Scientist: The target is a polymerase beta nucleotidyltransferase domain-containing protein, possibly just one domain of it. The site is a mostly helical surface rich in hydrophobic side chains, and the binder is an 81-residue miniprotein.

The target sequence: MVVRSSRNIYIALATLLEHMLQKYTRYRVLREFFDCPTKDFHMRELSRRTKIAQPSVTNHLNSLVKEGLVIKEKKGIYPTYVANRDNVLFKLYKKSDVILRIKQTGLGDYIYDACQPDAIVLFGSSAKGEDLENSDIDLFIQAPEKRLNLLQYEKKLNRKINLFFEENFSRLSGELKNNIINGTVLNGYLKVF

The starting binder: MSREVSPEEAAERIRELGDYVLELYERSEDEDPDELEEELESTVKALKEYIRNSNLSEEDKEMFLSMIDQVGDFGREAIYQ

Predicted starting complex, target first:
């Protein structure tokens, strides 16, 4: 939108800034539930972890509860909040978040340059948005096995990364085939035939 | 060693960038917009380096860098209007 007066440009900029920052603070609150899906949080703990002011955290929690992503519980004097792990949208957002975080580290490019794989596939619980605290990230690499230094990526993601190499999809066990084919291709094209 | 930066401090620096954009926009009535864009680009670059050199998580860095780019893009369009 083109702004032609100084008053309109002030409003447009203020609107942009507030929208971006509210979106960020909402995401930061939600991410605590992605990272710790079984944990019961108090609002003050979330404020400490995110470094977001308590009124903003409360507003975001109320919104997340209304959307069904978070469950508000009253177990004591103060309410607690826990991820609604079985909610379809929660799983979708959580899955999407882990995919984005993996891509942002550059891990896919590193593996692609080192192994020249046909495909890199995220599979297992993370690919379904069902991973728990400290679950490993499972990647299928459709290429010959190669030693890789994953330390920097594991540090960035705060999770262990397991690599599974196989050039020929048909050689995998039936169980592993099912897990990989229901995963998410991060790079390339999975060749199953 | 990384610079200690909280998300709140990063957000405040982005608001300050917004204030600066408004200043450049107002100056564009009387000053050469190419020179103002150079000032904006230099400021955007410096703020992005501030975020990159921070102890923020990589996720937070990428989000704040994206916000800085959006404010910079807004400012560039405003200066040339």
């Amino acid at each position: 939108m083109v702004v032609r007066s100084s008053r309109n440009i002030y409003i447009a900029l203020a609107t942009l800034l507030e929208h971006m920052l509210q979106k960020y603070t909402r995401y930061r609150v939600l991410r605590e539930f992605f990272d710790c899906p079984t944990k019961d949080f108090h609002m003050r703990e979330l404020s400490r972890r995110t470094k977001i002011a308590q009124p903003s955290v409360t507003n975001h929690l109320n919104s997340l509860v209304k959307e069904g992503l978070v469950i508000k519980e009253k177990k004591g004097i103060y309410p607690t909040y826990v991820a609604n792990r079985d909610n379809v949208l929660f799983k979708l957002y959580k899955k999407s978040d882990v995919i984005l975080r993996i891509k942002q580290t550059g891990l896919g490019d590193y593996i692609y340059d080192a192994c020249q794989p046909d495909a890199i596939v995220l599979f297992g619980s993370s690919a379904k948005g069902e991973d728990l605290e400290n679950s490993d990230i499972d990647l299928f690499i459709q290429a010959p096995e190669k030693r890789l230094n994953l330390l920097q990526y594991e540090k960035k993601l705060n999770r262990k990364i397991n690599l599974f190499f196989e050039e020929n999809f048909s050689r995998l066990s039936g169980e592993l085939k099912n897990n990989i084919i229901n995963g998410t291709v991060l790079n390339g094209y999975l060749k199953v035939f | 060693m990384s610079r200690e930066v909280s998300p709140e401090e990063a957000a405040e620096r982005i608001r300050e960038l917004g204030d600066y954009v408004l200043e450049l926009y107002e100056r564009s009535e009387d000053e050469d917009p190419d020179e103002l864009e150079e000032e904006l680009e230099s400021t955007v670059k410096a703020l992005k380096e501030y975020i990159r050199n921070s102890n923020l998580s990589e996720e937070d860095k990428e989000m704040f860098l994206s916000m800085i780019d959006q404010v910079g893009d807004f400012g560039r369009e405003a200066i040339y209007q």

How do they fit together?

Colleague: All the structures and binding outcomes here are computed predictions, not measurements. The binder uses its first and third helices. Its L22, Y25 and F74 gather around target I9, while its M63, F64 and M67 surround target Y24. Binder D60 hydrogen-bonds to that same tyrosine. Each variant is built on and compared with the best design so far, the incumbent.

Scientist: What do the binder swaps R15→K and E58→T do?

Colleague: Predicted binding is about the same. In the first helix, lysine lies against target L21 as arginine does, plausibly because both have long hydrocarbon stems. Position 58 has no lasting contact either way. The starting design remains the incumbent.

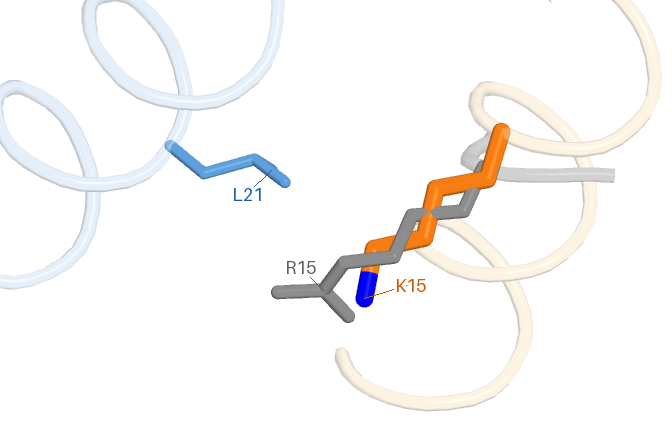
R15→K beside target L21, with the old side chain gray, the new one orange and target residues blue. Dashes in these pictures mark polar contacts in a single prediction; the text follows the consensus of the predictions, so the two can differ.

Scientist: And D60→E with F74→I?

Colleague: Predicted binding is far weaker, and no reliable pose emerges. In the incumbent, binder D60 engages target Y24 and R31, while binder F74 covers target I9, A12, L13 and L16. A longer acid may misplace the polar contacts, or isoleucine may cover too little of the hydrophobic patch.

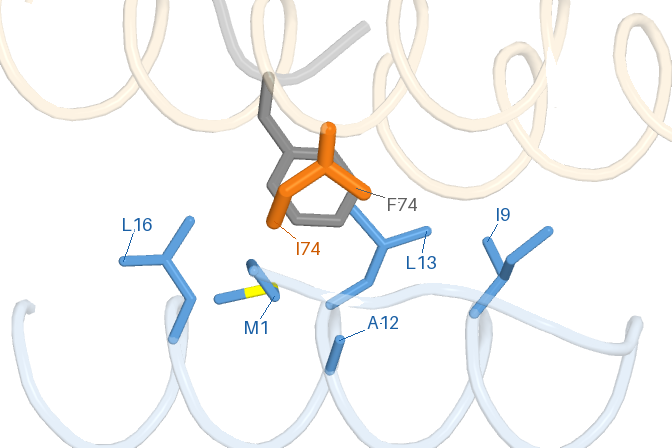
F74→I with target I9, A12, L13 and L16.

Scientist: What about Y25→R alone?

Colleague: That makes predicted binding much weaker, leaving the binder's placement uncertain. The original tyrosine, in the first helix, rests on target S6 and I9. A flexible, charged arginine is probably a poor substitute for a flat ring there.

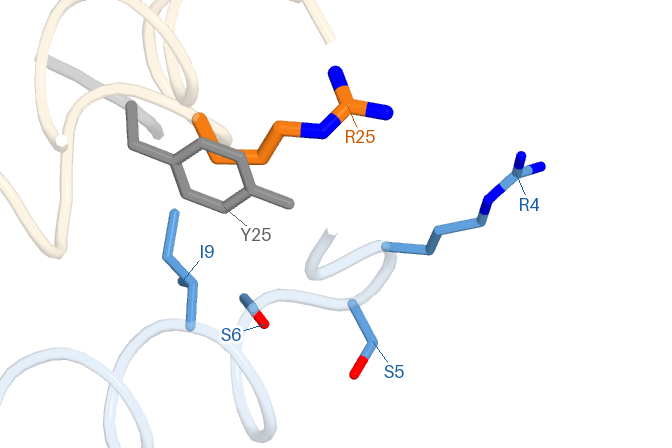
Y25→R with target R4, S5, S6 and I9.

Scientist: How does I14→K with Q70→F fare?

Colleague: It is far weaker in predicted binding, with no dependable pose. Binder I14 only grazes target L17, so lysine might instead disturb the binder's own packing. Binder Q70 leans on target M20, where a rigid ring may fit badly. Either swap could be responsible.

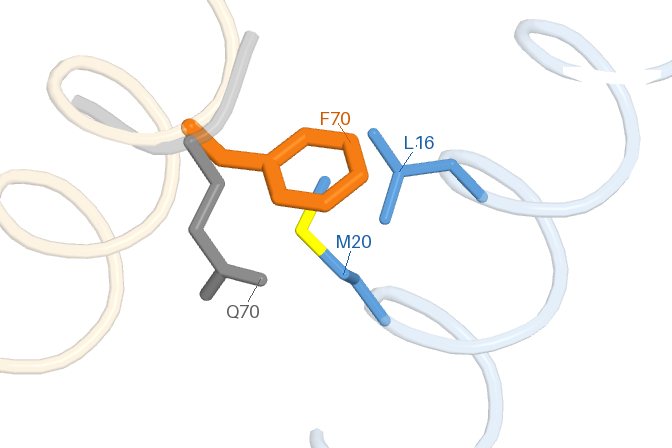
Q70→F with target L16 and M20.

Scientist: What happens with M63→F and F64→Y?

Colleague: Predicted binding is stronger, and this variant becomes the incumbent. In the third helix, M63 touches target Y24 and Y27, whereas F63 meets target M20, L21 and Y24, a cluster that should suit an aromatic ring. Binder position 64 gives up target Y24 and merely brushes L21. That suggests F63 supplies the gain, though the pair doesn't isolate it.

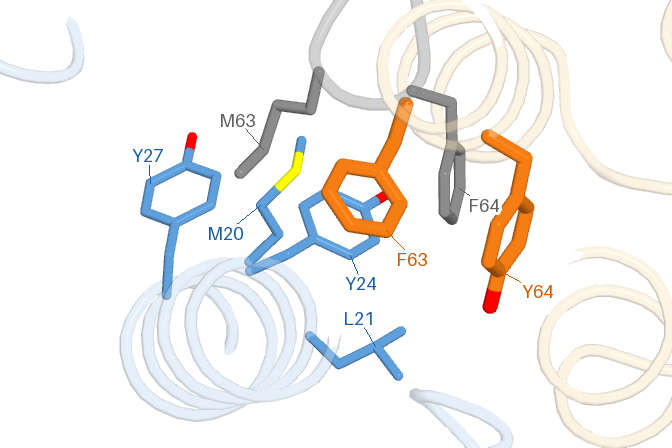
M63→F and F64→Y with target M20, L21, Y24 and Y27.

Scientist: And A11→L with A78→V?

Colleague: The pair gives stronger predicted binding, and both swaps are kept. In the first helix, leucine retains alanine's contact with target L21 and offers more hydrophobic surface. In the third, valine reaches target I9, where alanine has no steady contact. Both may fill spare room at the interface.

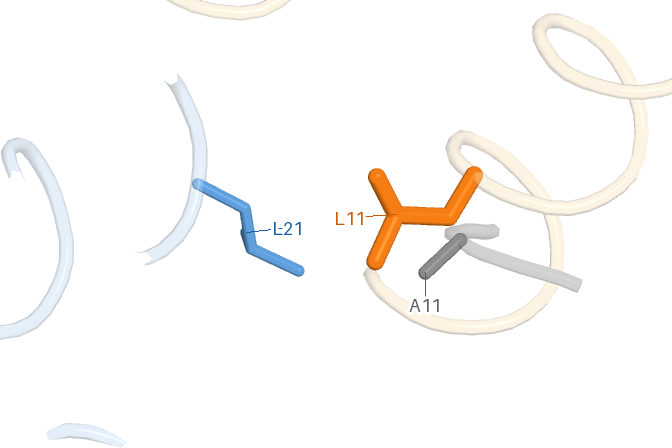
A11→L beside target L21.

Scientist: What about E8→D with Y64→F?

Colleague: Predicted binding comes out stronger, so both carry forward. Neither old residue holds a steady contact in the incumbent. Binder D8 now forms a salt bridge with target R26 and a hydrogen bond with Y93, despite sitting near the target's like-charged E67. Removing the hydroxyl at binder position 64 returns that ring to target Y24, and binder P7 settles against target Y24 and R26. Either swap, or both, could be helping.

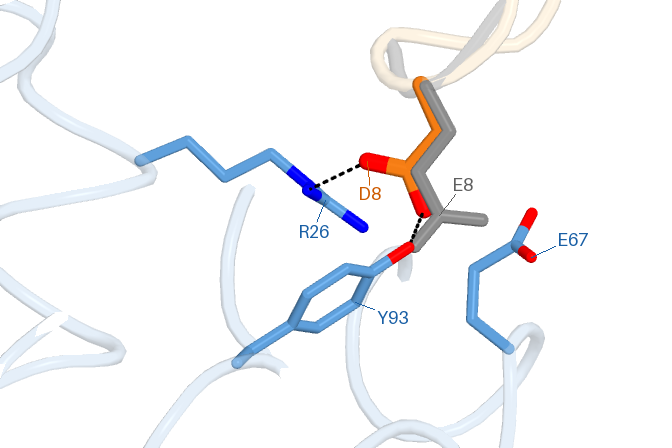
E8→D with target R26, E67 and Y93.

Scientist: What comes of D8→E with F63→M?

Colleague: Much weaker predicted binding, and a shifted pose. Glutamate loses the links to target R26 and Y93 and only skims K51. Methionine touches target Y24 and Y27 but leaves M20. The shorter acid, the ring or both may help set the binder's position.

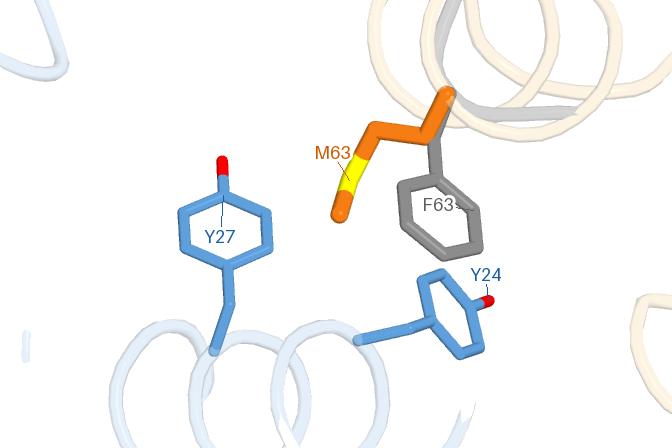
F63→M with target Y24 and Y27.

Scientist: And E59→Q with F74→D?

Colleague: This variant's predicted binding is far weaker, and it cannot be placed with confidence. In the incumbent, binder E59 hydrogen-bonds to target T25 and S56, which glutamine could in principle do too. The likelier culprit is aspartate, which removes the ring at binder position 74 and brings a charge to the hydrophobic patch around target L13.

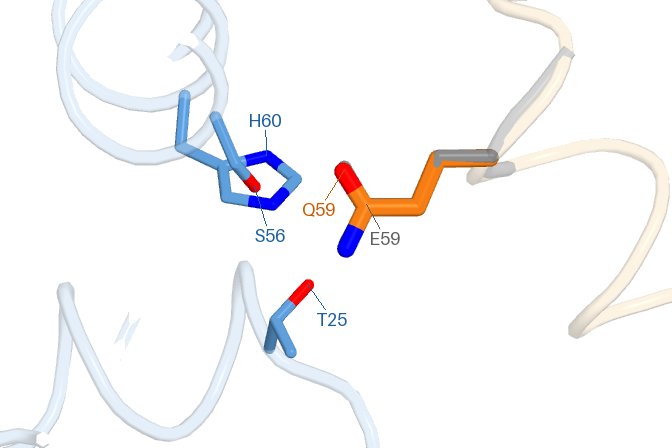
E59→Q with target T25, S56 and H60.

Scientist: How about D8→E with F63→I?

Colleague: Predicted binding is again much weaker. The binder moves, and its E8 lacks the salt bridge to target R26. Isoleucine keeps target Y24 but not M20, so hydrophobicity without the ring's shape may be insufficient. The accompanying glutamate keeps that uncertain.

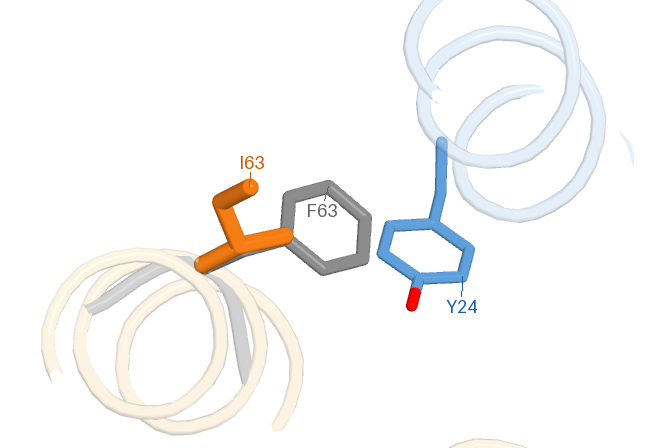
F63→I beside target Y24.

Scientist: What if S6→T accompanies F63→M?

Colleague: Then predicted binding is far weaker. Binder position 6, in a loop, goes from grazing target E67 to resting on K51, and methionine again trades target M20 for Y27. The pose shifts, and binder D8 loses its salt bridge even though it is unchanged. Losing F63 is common to three displaced variants, which points to that ring as an anchor.

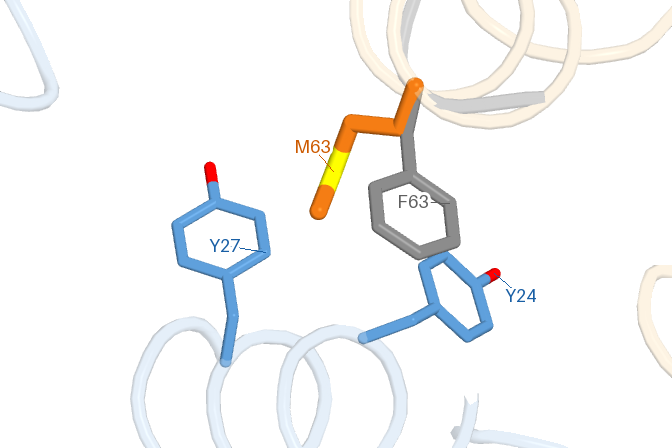
F63→M with target Y24 and Y27.

Scientist: What does E12→Q do by itself?

Colleague: It leaves predicted binding essentially unchanged, and the incumbent stays. Neither side chain holds on to the target from this first-helix position, so the charge seems to matter little in this design.

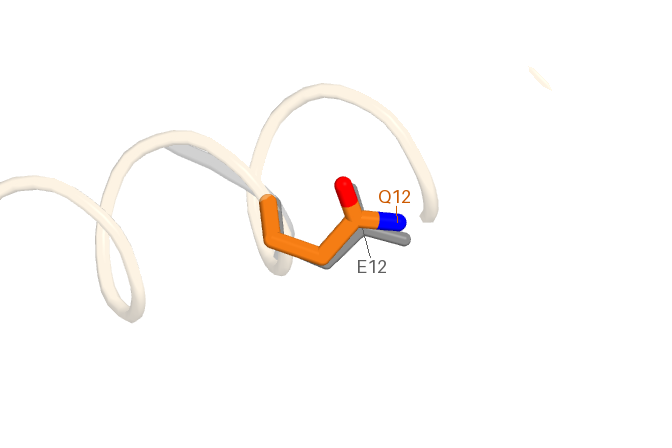
E12→Q on the binder, with no target residue near enough to draw.

Scientist: And D8→K with L22→F?

Colleague: Predicted binding holds about level, so neither is adopted. Lysine gives up target R26 and Y93 and lies against E67, whose opposite charge may compensate. Further along the first helix, phenylalanine keeps leucine's contacts with target I9 and Y10 and exchanges L13 for S6. The aspartate's salt bridge thus looks replaceable, although the swaps could be offsetting each other.

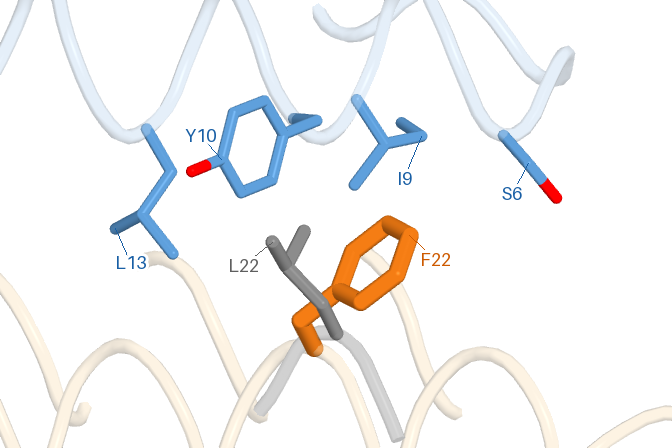
L22→F with target S6, I9, Y10 and L13.

Scientist: How does P7→Y with Q70→Y turn out?

Colleague: Far weaker in predicted binding. Binder Y7 keeps target Y24 but touches L21 and T25 in place of R26, while binder position 70 moves from target M20 to L16. The pose changes and the salt bridge to target R26 disappears. One or both bulky rings may force that rearrangement.

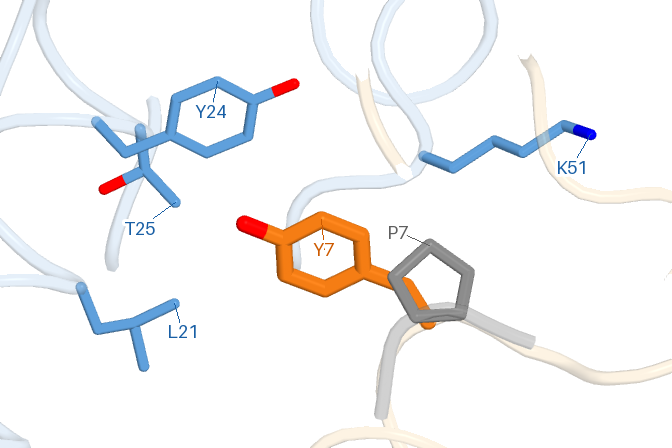
P7→Y with target L21, Y24, T25 and K51.

Scientist: What about Y25→Q with S28→Q?

Colleague: Predicted binding becomes much weaker. In the incumbent, binder Y25 lies along target R4, S5, S6 and I9 and hydrogen-bonds to the S5 backbone. In a shifted pose, glutamine retains only S6 and I9. Binder position 28 also loses its hydrogen bond to target R4. Together with the arginine result, this suggests that position 25 needs tyrosine's broad ring.

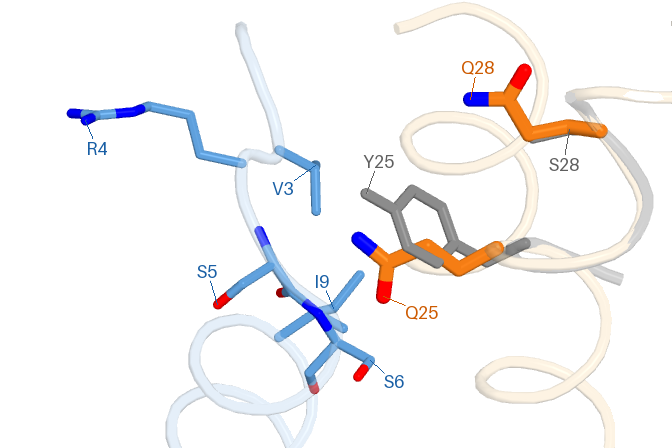
Y25→Q and S28→Q with target V3, R4, S5, S6 and I9.

Scientist: And E59→T alone?

Colleague: Predicted binding is stronger, making this the incumbent. Threonine, in the third helix, drops glutamate's hydrogen bonds to target T25 and S56 and makes no lasting contact, so its own contacts don't explain the gain. The effect may be indirect: binder L11 gains target Y27, binder S6 settles on target E67, and binder D8 no longer sits close to that acid.

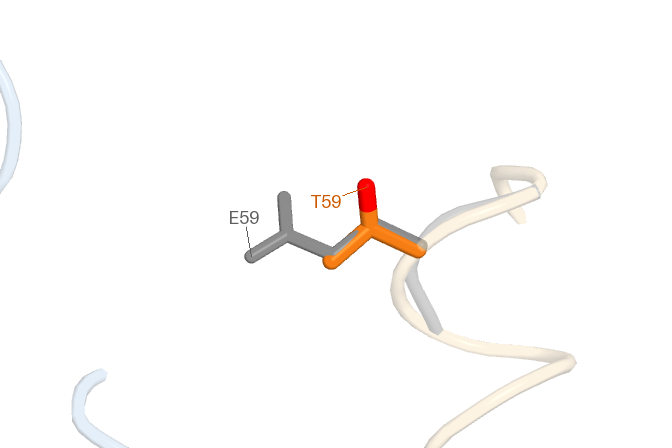
E59→T on the binder, with no target residue near enough to draw.

Scientist: What does I14→M do?

Colleague: It gives far weaker predicted binding. Both side chains only brush target L17, so that contact offers little explanation. Yet the pose shifts, and binder P7 and D8 both lose target R26. As with lysine here, the swap may disturb how the binder's helices sit together.

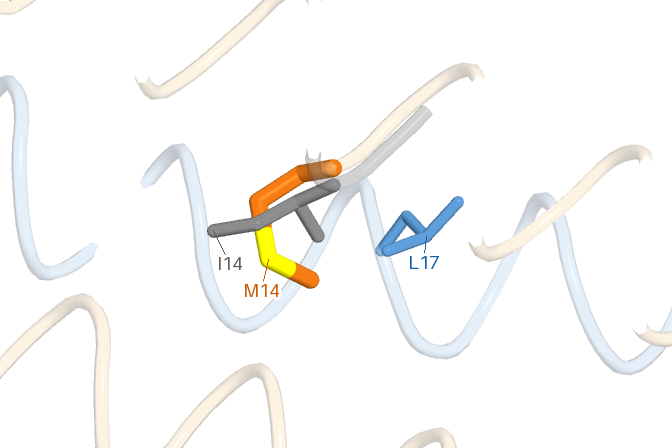
I14→M beside target L17.

Scientist: Which design is best overall?

Colleague: The one carrying E8→D, A11→L, E59→T, M63→F and A78→V, with position 64 back at phenylalanine. Its predicted binding is far stronger than the starting design's, and its interface is modelled with confidence.

Its sequence: MSREVSPDEALERIRELGDYVLELYERSEDEDPDELEEELESTVKALKEYIRNSNLSETDKEFFLSMIDQVGDFGREVIYQ

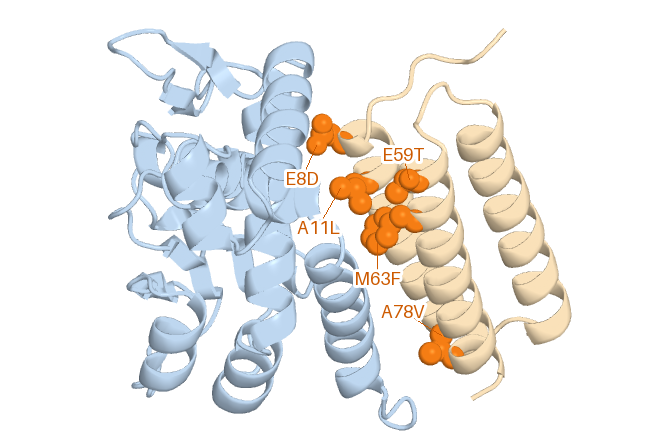
The whole final complex, with the target pale blue, the binder pale orange and side chains that differ from the start as orange spheres.

Scientist: So what does this target want from a binder?

Colleague: The predictions favor aromatic and aliphatic cover over two hydrophobic patches. Around target M20, L21 and Y24, that means binder F63 and F64, supported by L11 and M67. Around target I9 and L13, it means binder Y25 and F74, with L22 and V78 alongside. Polar contacts border these patches: binder D8 pairs with target R26, binder D60 and E26 hydrogen-bond to target Y24 and Y10 respectively, and binder E12 and R15 reach target S96. Lysine at binder position 8 is tolerated, at least alongside F22.

The predictions also favor isoleucine at binder position 14 and threonine at 59, despite little direct contact. They argue against flexible polar residues at 25, methionine or isoleucine at 63, isoleucine or aspartate at 74, glutamate at 8 or 60, and large rings at 7 or 70. Most of those warnings come from paired swaps, so the firmest are against arginine at 25 and methionine at 14.